A minibinder for a clostridial L,D-transpeptidase domain

The site poses a problem of mixed chemistry: arginines, with charged tips and long aliphatic stems, lie among aromatic rings, small hydrophobic side chains and exposed backbone groups. A binder has to cover the nonpolar surface while leaving the polar groups either paired or in water. The target is an L,D-TPase catalytic domain-containing protein from Clostridia, possibly a single domain of it, and the binder is a helical miniprotein of 69 residues.

Target sequence: MAMSRLTERYSFTRSRMHISIPDLRLTLWVGGQVHGSYPCALGRPSTPTPAGRWAVRTRTVDPSWQVLGTRWLGLNVPTGNYGIHGTNAPWSIGRFVSNGCIRMHNRDIETIFPLCPIGTPVQITGSYRGAGPGSGSSGEIRRTSRGPEVSRLQARLRDLGFSPGSVDGSCGPRTEQAVMAFQRRRGLPATGVVGPDTRRALGL

Starting binder: MPFSPEAEQEFLSQFDDYSPEEMRAYLLRAGRENPAFSAYATAAREAESEEDLAQALLALGYFIEFLKE

Structure prediction before any mutation:
Amino acid sequence: MAMSRLTERYSFTRSRMHISIPDLRLTLWVGGQVHGSYPCALGRPSTPTPAGRWAVRTRTVDPSWQVLGTRWLGLNVPTGNYGIHGTNAPWSIGRFVSNGCIRMHNRDIETIFPLCPIGTPVQITGSYRGAGPGSGSSGEIRRTSRGPEVSRLQARLRDLGFSPGSVDGSCGPRTEQAVMAFQRRRGLPATGVVGPDTRRALGL
Amino acid sequence: MPFSPEAEQEFLSQFDDYSPEEMRAYLLRAGRENPAFSAYATAAREAESEEDLAQALLALGYFIEFLKE
């Protein structure tokens, strides 16, 4: 196929974003490859993040409203003023707690912002069915927790030399004991519960 | 799904003879005719160069393919 003169003349940003409601994650694709995957906070069930096929309509560096953090990528959703933005509440990431916007850590939105010009496609998929309050990768993990975040915890503990048992996505006694051992080695309270401080220390 | 390289080239090649003014007019018309394309009219109003307009055209092509899913 003959190349367009525009392709010969210019370098293009070939980005799209995908947000999974049940996974509380945003994935940036560039040129058909995953460039990065980031945890996010989404709307609570009563003020849901709108599933659909959208596009970046506005872009703001250092918006004046502190709750928006360091960057704003507004979407062309006709029913409200929705956007992907940073946050002054980083502990909220990984939870269904917003009024519908997509929150990211400031460092994460700063990373993707230059790759998302006006017009960048944004797909938001999934439903709130099966999503619970505080579920997702940044919620607490404790005895009886289940899911892919538990599998990631178990793999990380094994890689660090602790013995969580099988990497099976179920937080049983062996995983709980491995968390306590990790916490003791790092000078954290040995609760067996993976909260924000333990998650940070694990690099999760 | 990724935008195929072939579809990208077919879409962009239709603009090979367009001036920057004609590229802008195309994007503005797209946004007027279909609210789903409103972001591309915004991009056209804010564009400061042919490169900005060409980027907006590519993104519109991506979005058109995206809508077919």

All structures and outcomes here come from computer modelling, and none is a measurement. Each round is compared with the parent sequence, meaning the best design up to that point. Substitutions are always in the binder.

Round 1. L57E is predicted to bind far worse. L57, in binder helix 4, has no persistent contact with the target, yet with glutamate in its place the complex can no longer be modelled with confidence. A plausible reading is that the leucine supports the binder's own hydrophobic core, where a carboxylate would be costly to bury. The starting design remains the parent sequence.

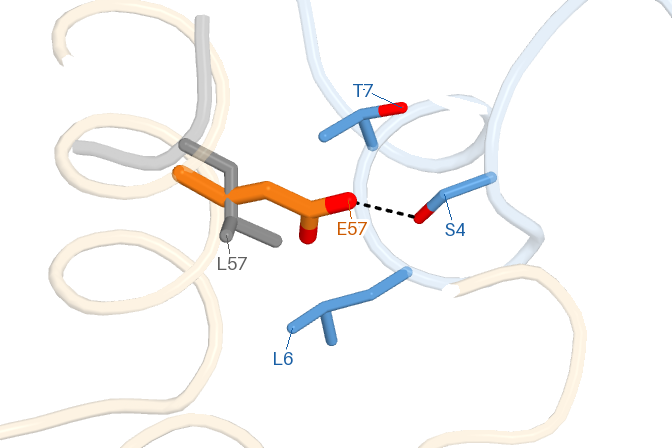
L57E near target S4, L6 and T7, with the old side chain in gray, the new one in orange and target residues in blue. Here and below, any dashes link polar atoms that lie close in one sampled model; only those that persist from model to model count as bonds in the text.

Round 2. E51W with F63Y, both in helix 4, ranks lower. W51 keeps the glutamate's contact with target Y10 and adds a hydrogen bond to the backbone of target S11. F63 lies across target R53, W54, A55 and P121; the tyrosine stays against W54 and A55 and hydrogen-bonds to the R53 backbone, but gives up P121. The backbone hydrogen bonds from binder D16 and Y18 to target R5 also go. The new polar contacts apparently fail to repay these losses, though the cost cannot be assigned to either substitution. Both are dropped.

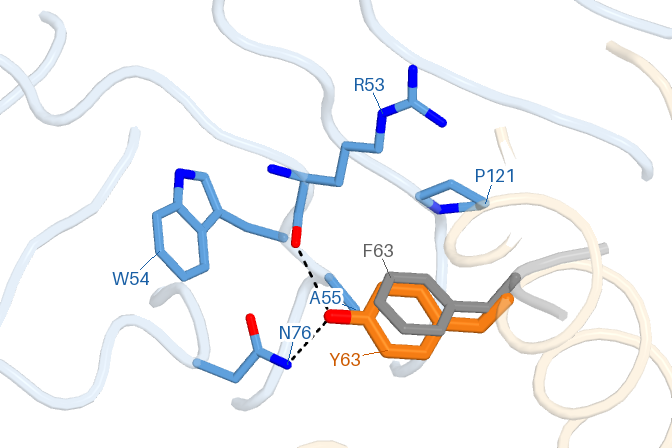
F63Y with target R53, W54, A55, N76 and P121.

Round 3. P2L leaves predicted binding about the same. The proline, in the binder's N-terminal loop, rests against target G32, whereas the leucine finds no lasting partner. Binder A54 also loses contact with target Y10. The G32 contact seems to be worth little, and the parent sequence keeps P2.

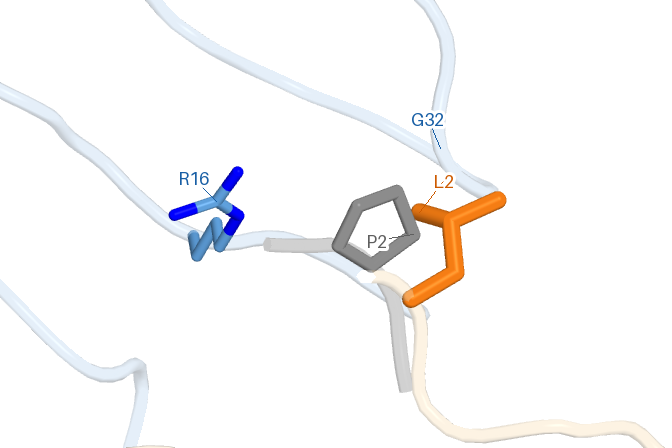
P2L with target R16 and G32.

Round 4. A39Y is computed to be strongly unfavorable. A39, in helix 3, sits against target R57. The tyrosine retains that contact and reaches target N76, but the backbone of binder A36 loses its hydrogen bond to N76, binder A43 leaves target I118, and binder Q55 leaves target P117. This suggests that the ring is too large for the space and levers the neighboring binder surface away. Alanine stays.

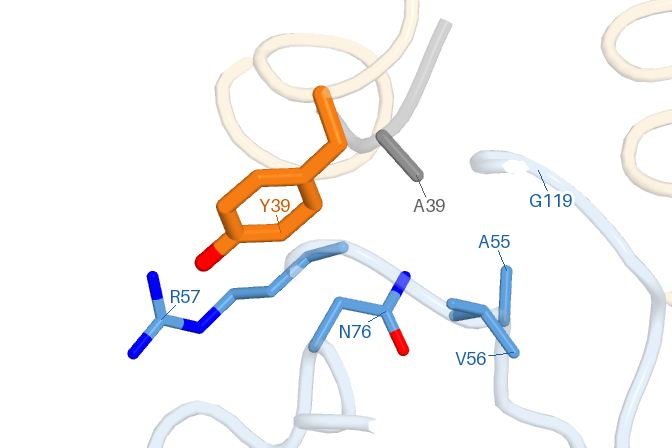
A39Y with target A55, V56, R57, N76 and G119.

Round 5. L12I together with A54E is predicted to weaken binding. In the parent sequence, L12 of helix 1 and A54 of helix 4 both meet target F12, and A54 also touches target L6 and Y10. Neither replacement holds a steady contact. Binder A59 and Y62 now reach F12 instead, and binder Q9 loses its hold on target S4 and T7, so the binder appears to have shifted. A charge at this hydrophobic patch is a likely cause, but the β-branched isoleucine may contribute too. Neither is kept.

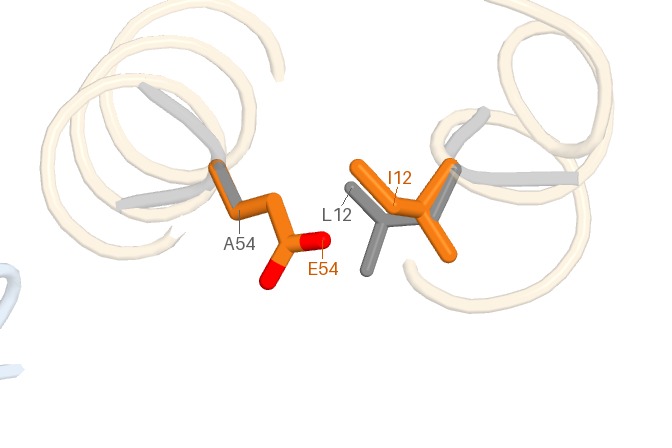
A54E and L12I, with the old binder laid onto the new pose and no target residue close enough to be drawn.

Round 6. S13Y ranks level with the parent sequence. The serine, in helix 1, only grazes target S4, while the tyrosine extends to target A2. Extra contact so near the target's N-terminus, which may well be mobile, brings no evident benefit, and the substitution is not carried forward.

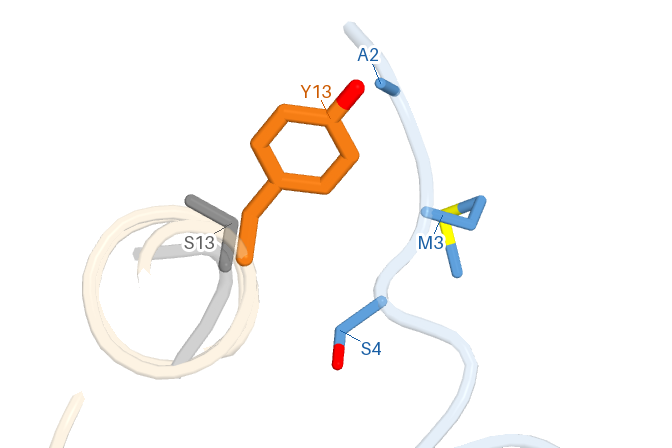
S13Y with target A2, M3 and S4.

Round 7. A59N is predicted to bind better. A59, in helix 4, lies against target G119. Asparagine preserves that contact and adds a hydrogen bond to the backbone of target I118, while binder P2 slips off target G32. Glycine leaves the main chain of this target loop accessible, and a short amide seems well suited to pair with it without crowding the helix. The A59N design becomes the parent sequence.

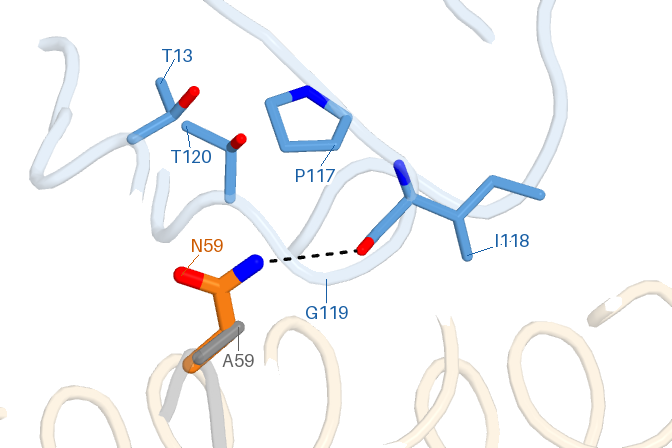
A59N with target T13, P117, I118, G119 and T120.

Round 8. With M23Q, predicted binding is much weaker. M23, in helix 2, makes a hydrophobic contact with target L6, and the glutamine variant yields no reliable binding mode. The two side chains are similar in length, which points to polarity as the problem: an amide is a poor partner for leucine and may also disturb the binder's core. M23 is retained.

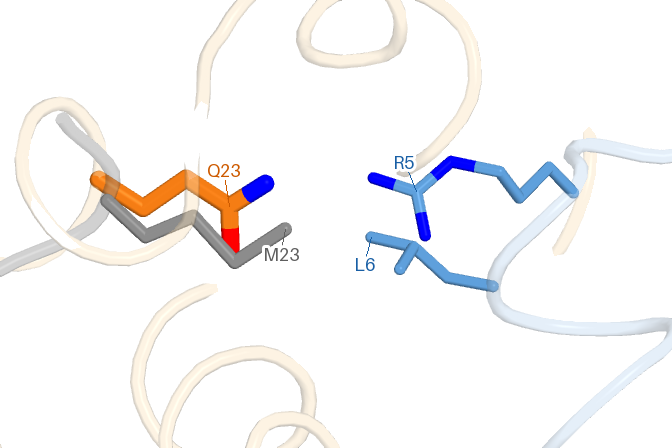
M23Q with target R5 and L6, the variant laid onto the earlier design's pose.

Round 9. A43I ranks lower. At this helix 3 position both alanine and isoleucine touch target I118, so the larger side chain finds no new partner. Meanwhile binder T42 loses target R57, and the backbone bonds from binder D16 and Y18 to target R5 disappear. The added bulk may tilt the binder enough to disturb distant contacts. The parent sequence is unchanged.

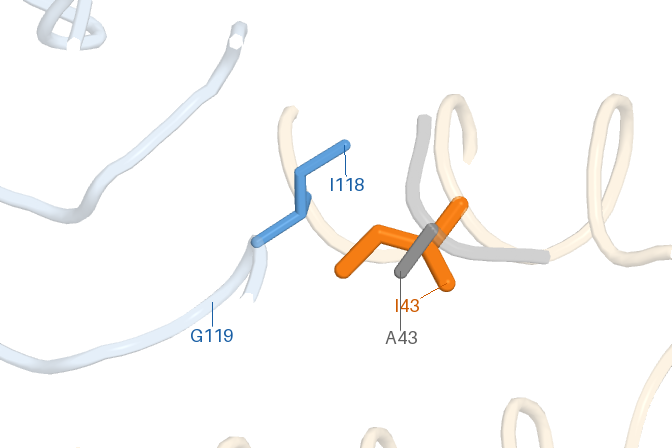
A43I with target I118 and G119.

Round 10. A30R with L58F is predicted to strengthen binding. Position 30, in helix 2, makes no sustained target contact as either alanine or arginine. In helix 4, L58 touches target F12, and the phenylalanine spans both F12 and target R14, while binder D16 lets go of target S4. An aromatic ring is a natural partner for another ring and for an arginine, so L58F is the likelier source of the gain, but it is not tested alone and R30 could act indirectly. Both enter the parent sequence, joining N59.

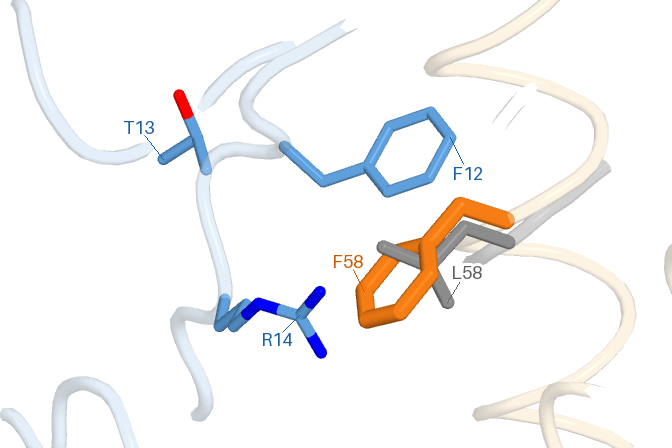
L58F with target F12, T13 and R14.

Round 11. F63Q is computed to be unfavorable. The phenylalanine covers target R53, W54 and A55, and the glutamine exchanges this for a hydrogen bond to the W54 backbone. Binder F66 also loses target V122. As with the tyrosine in round 2, a new hydrogen bond comes with less nonpolar contact, and here the substitution stands alone. This strand surface appears to prefer a plain hydrophobic ring, so F63 stays.

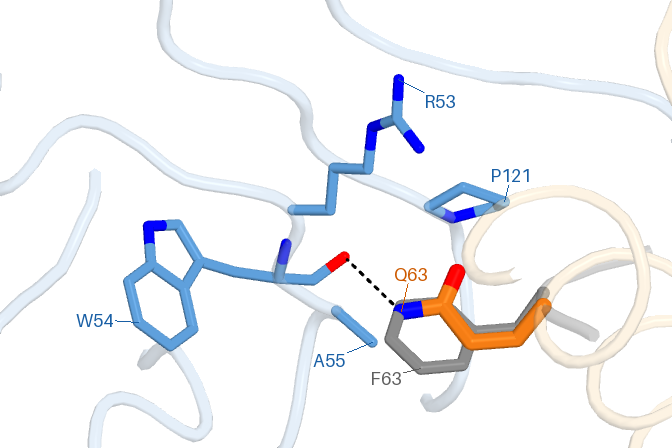
F63Q with target R53, W54, A55 and P121.

Round 12. Y40L with L67E is predicted to bind far worse. Y40, in helix 3, both leans on target G119 and hydrogen-bonds to its backbone; leucine has no hydroxyl and scarcely reaches it. L67, in helix 4, lies against target R53, and the glutamate makes only a glancing contact there, with no salt bridge. The hydrogen bond to target N76 passes from binder A36 to S38, and binder F66 leaves target V122. Either substitution could account for the decline, and both are discarded.

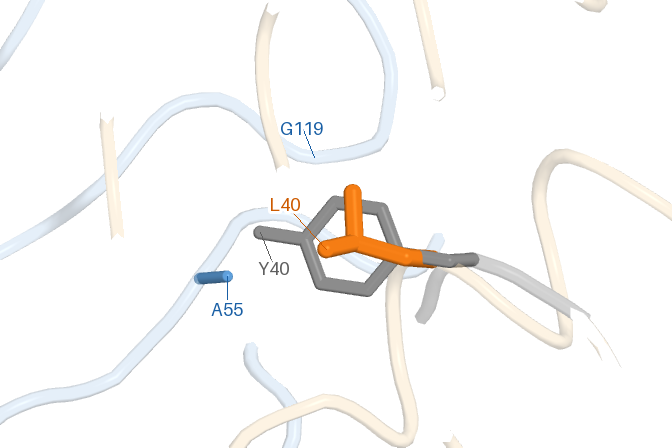
Y40L with target A55 and G119.

Round 13. A54E, now alone and in the current parent sequence, ranks far lower. The alanine fits among target L6, Y10 and F12. The glutamate forms salt bridges with target R5 and R9 and a hydrogen bond to Y10, but loses F12. Around it, binder L12 also leaves F12, binder M23 leaves L6, and binder Y18 loses its backbone bond to R5. The contacts differ from those in round 5, yet both results fit the inference that a larger, charged side chain disrupts this hydrophobic cluster. A54 remains.

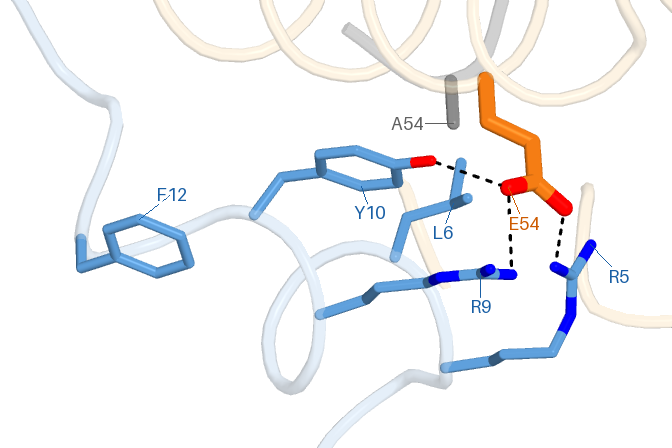
A54E with target R5, L6, R9, Y10 and F12.

Round 14. P2A with E69Q makes no appreciable difference to predicted binding. Both positions lie in the binder's terminal loops. Residue 2 just brushes target G32 before and after, and residue 69 hydrogen-bonds to target R53 through its backbone, which either side chain allows. Binder F63 loses target A55 and binder F66 loses a backbone bond to R53, without evident cost. The parent sequence stands.

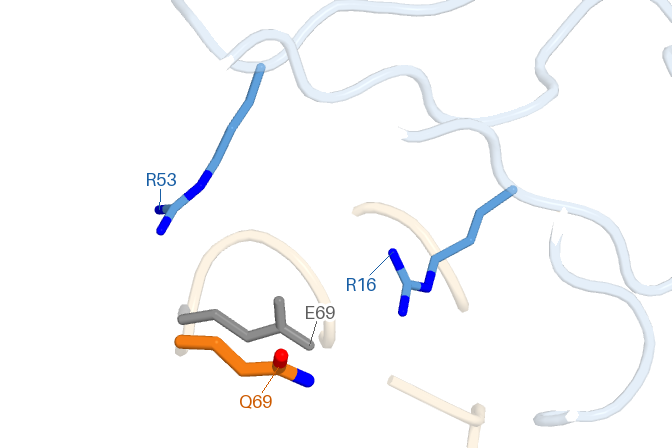
E69Q with target R16 and R53.

Round 15. Predicted binding is weaker for S13W with E51T. Where the serine hardly meets target S4, the tryptophan lies against target A2 and S4 and hydrogen-bonds to the A2 backbone. T51 keeps the contact with target Y10. Binder D16 regains S4, but D16 and Y18 lose their backbone bonds to target R5, and binder M23 loses target L6. The target's N-terminal segment may be drawn into a poorer fit. Since tyrosine at 13 is neutral and E51 is never changed alone, the cause remains open. Neither substitution is adopted.

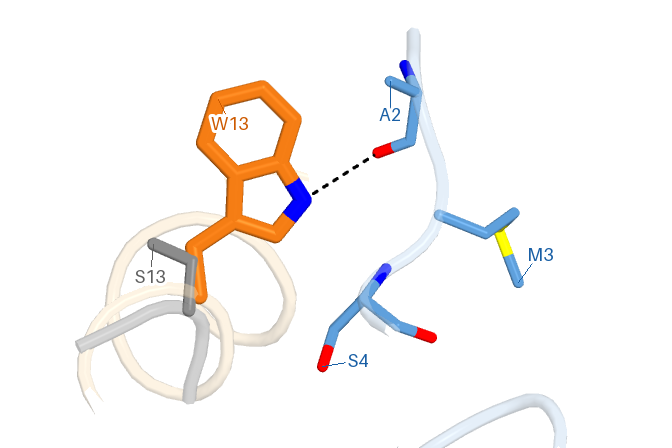
S13W with target A2, M3 and S4.

Round 16. F66M is computed to be favorable. F66, near the end of helix 4, contacts target R53, P121, V122 and Q123. Methionine keeps these contacts and also reaches target R16, although the backbone hydrogen bond to R53 is lost. Binder Y40 gains contact with target A55. A flexible hydrophobic chain may follow this uneven strand surface more closely than a rigid ring. M66 is carried forward.

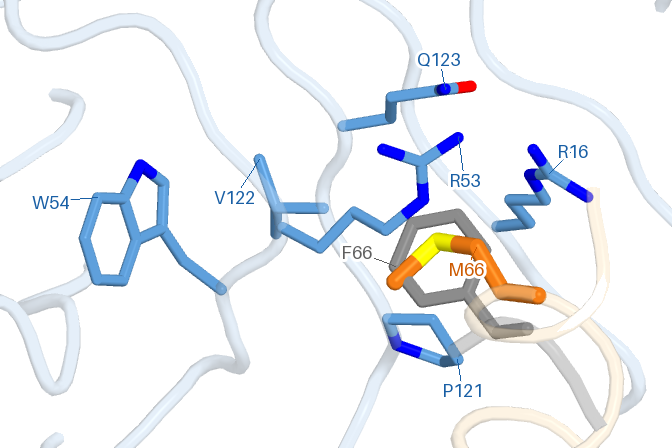
F66M with target R16, R53, W54, P121, V122 and Q123.

The best design overall carries A30R, L58F, A59N and F66M. It is predicted to bind far better than the starting design, and its interface is modelled with confidence.

Final binder: MPFSPEAEQEFLSQFDDYSPEEMRAYLLRRGRENPAFSAYATAAREAESEEDLAQALFNLGYFIEMLKE

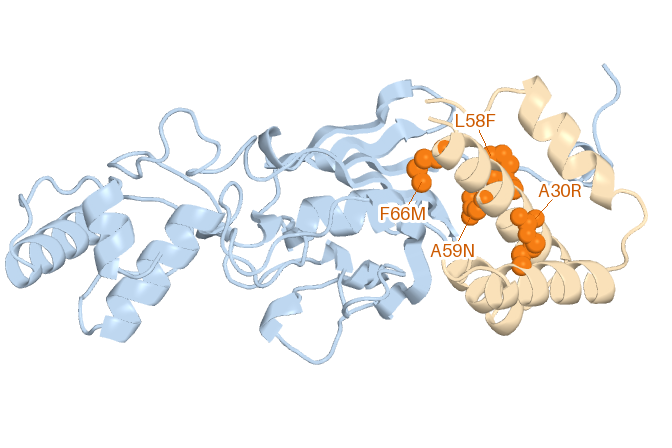
The whole final complex, with the target in pale blue, the binder in pale orange and the side chains that differ from the start as orange spheres.

For this target, the predictions favor an interface built along binder helix 4. At the patch formed by target L6, Y10 and F12, they favor a small nonpolar residue at binder position 54, hydrophobic support from M23 and probably L12, and, judging from a paired substitution, an aromatic ring at 58 that extends to target R14. Over the strands bearing target R53 to A55 and P121 to Q123, they favor phenylalanine at 63 and a flexible hydrophobe at 66. The backbone of target I118 and G119 takes hydrogen bonds from a short amide at binder 59 and from Y40, although Y40, like L67, is tested only in a pair. Binder E8, E50 and E69 form salt bridges with target arginines around the edge, but their individual worth is not established.

The predictions disfavor bulk at binder 39 and 43, where alanine suits the close approach of helix 3, and polar or charged replacements at 23, 54, 57 and 63, even when these create hydrogen bonds or salt bridges. Several lower-ranked designs also lose backbone bonds from binder D16 or Y18 to target R5, so those appear worth preserving. The substitutions tried at the binder's termini, and added contact with the target's N-terminus, bring no predicted gain.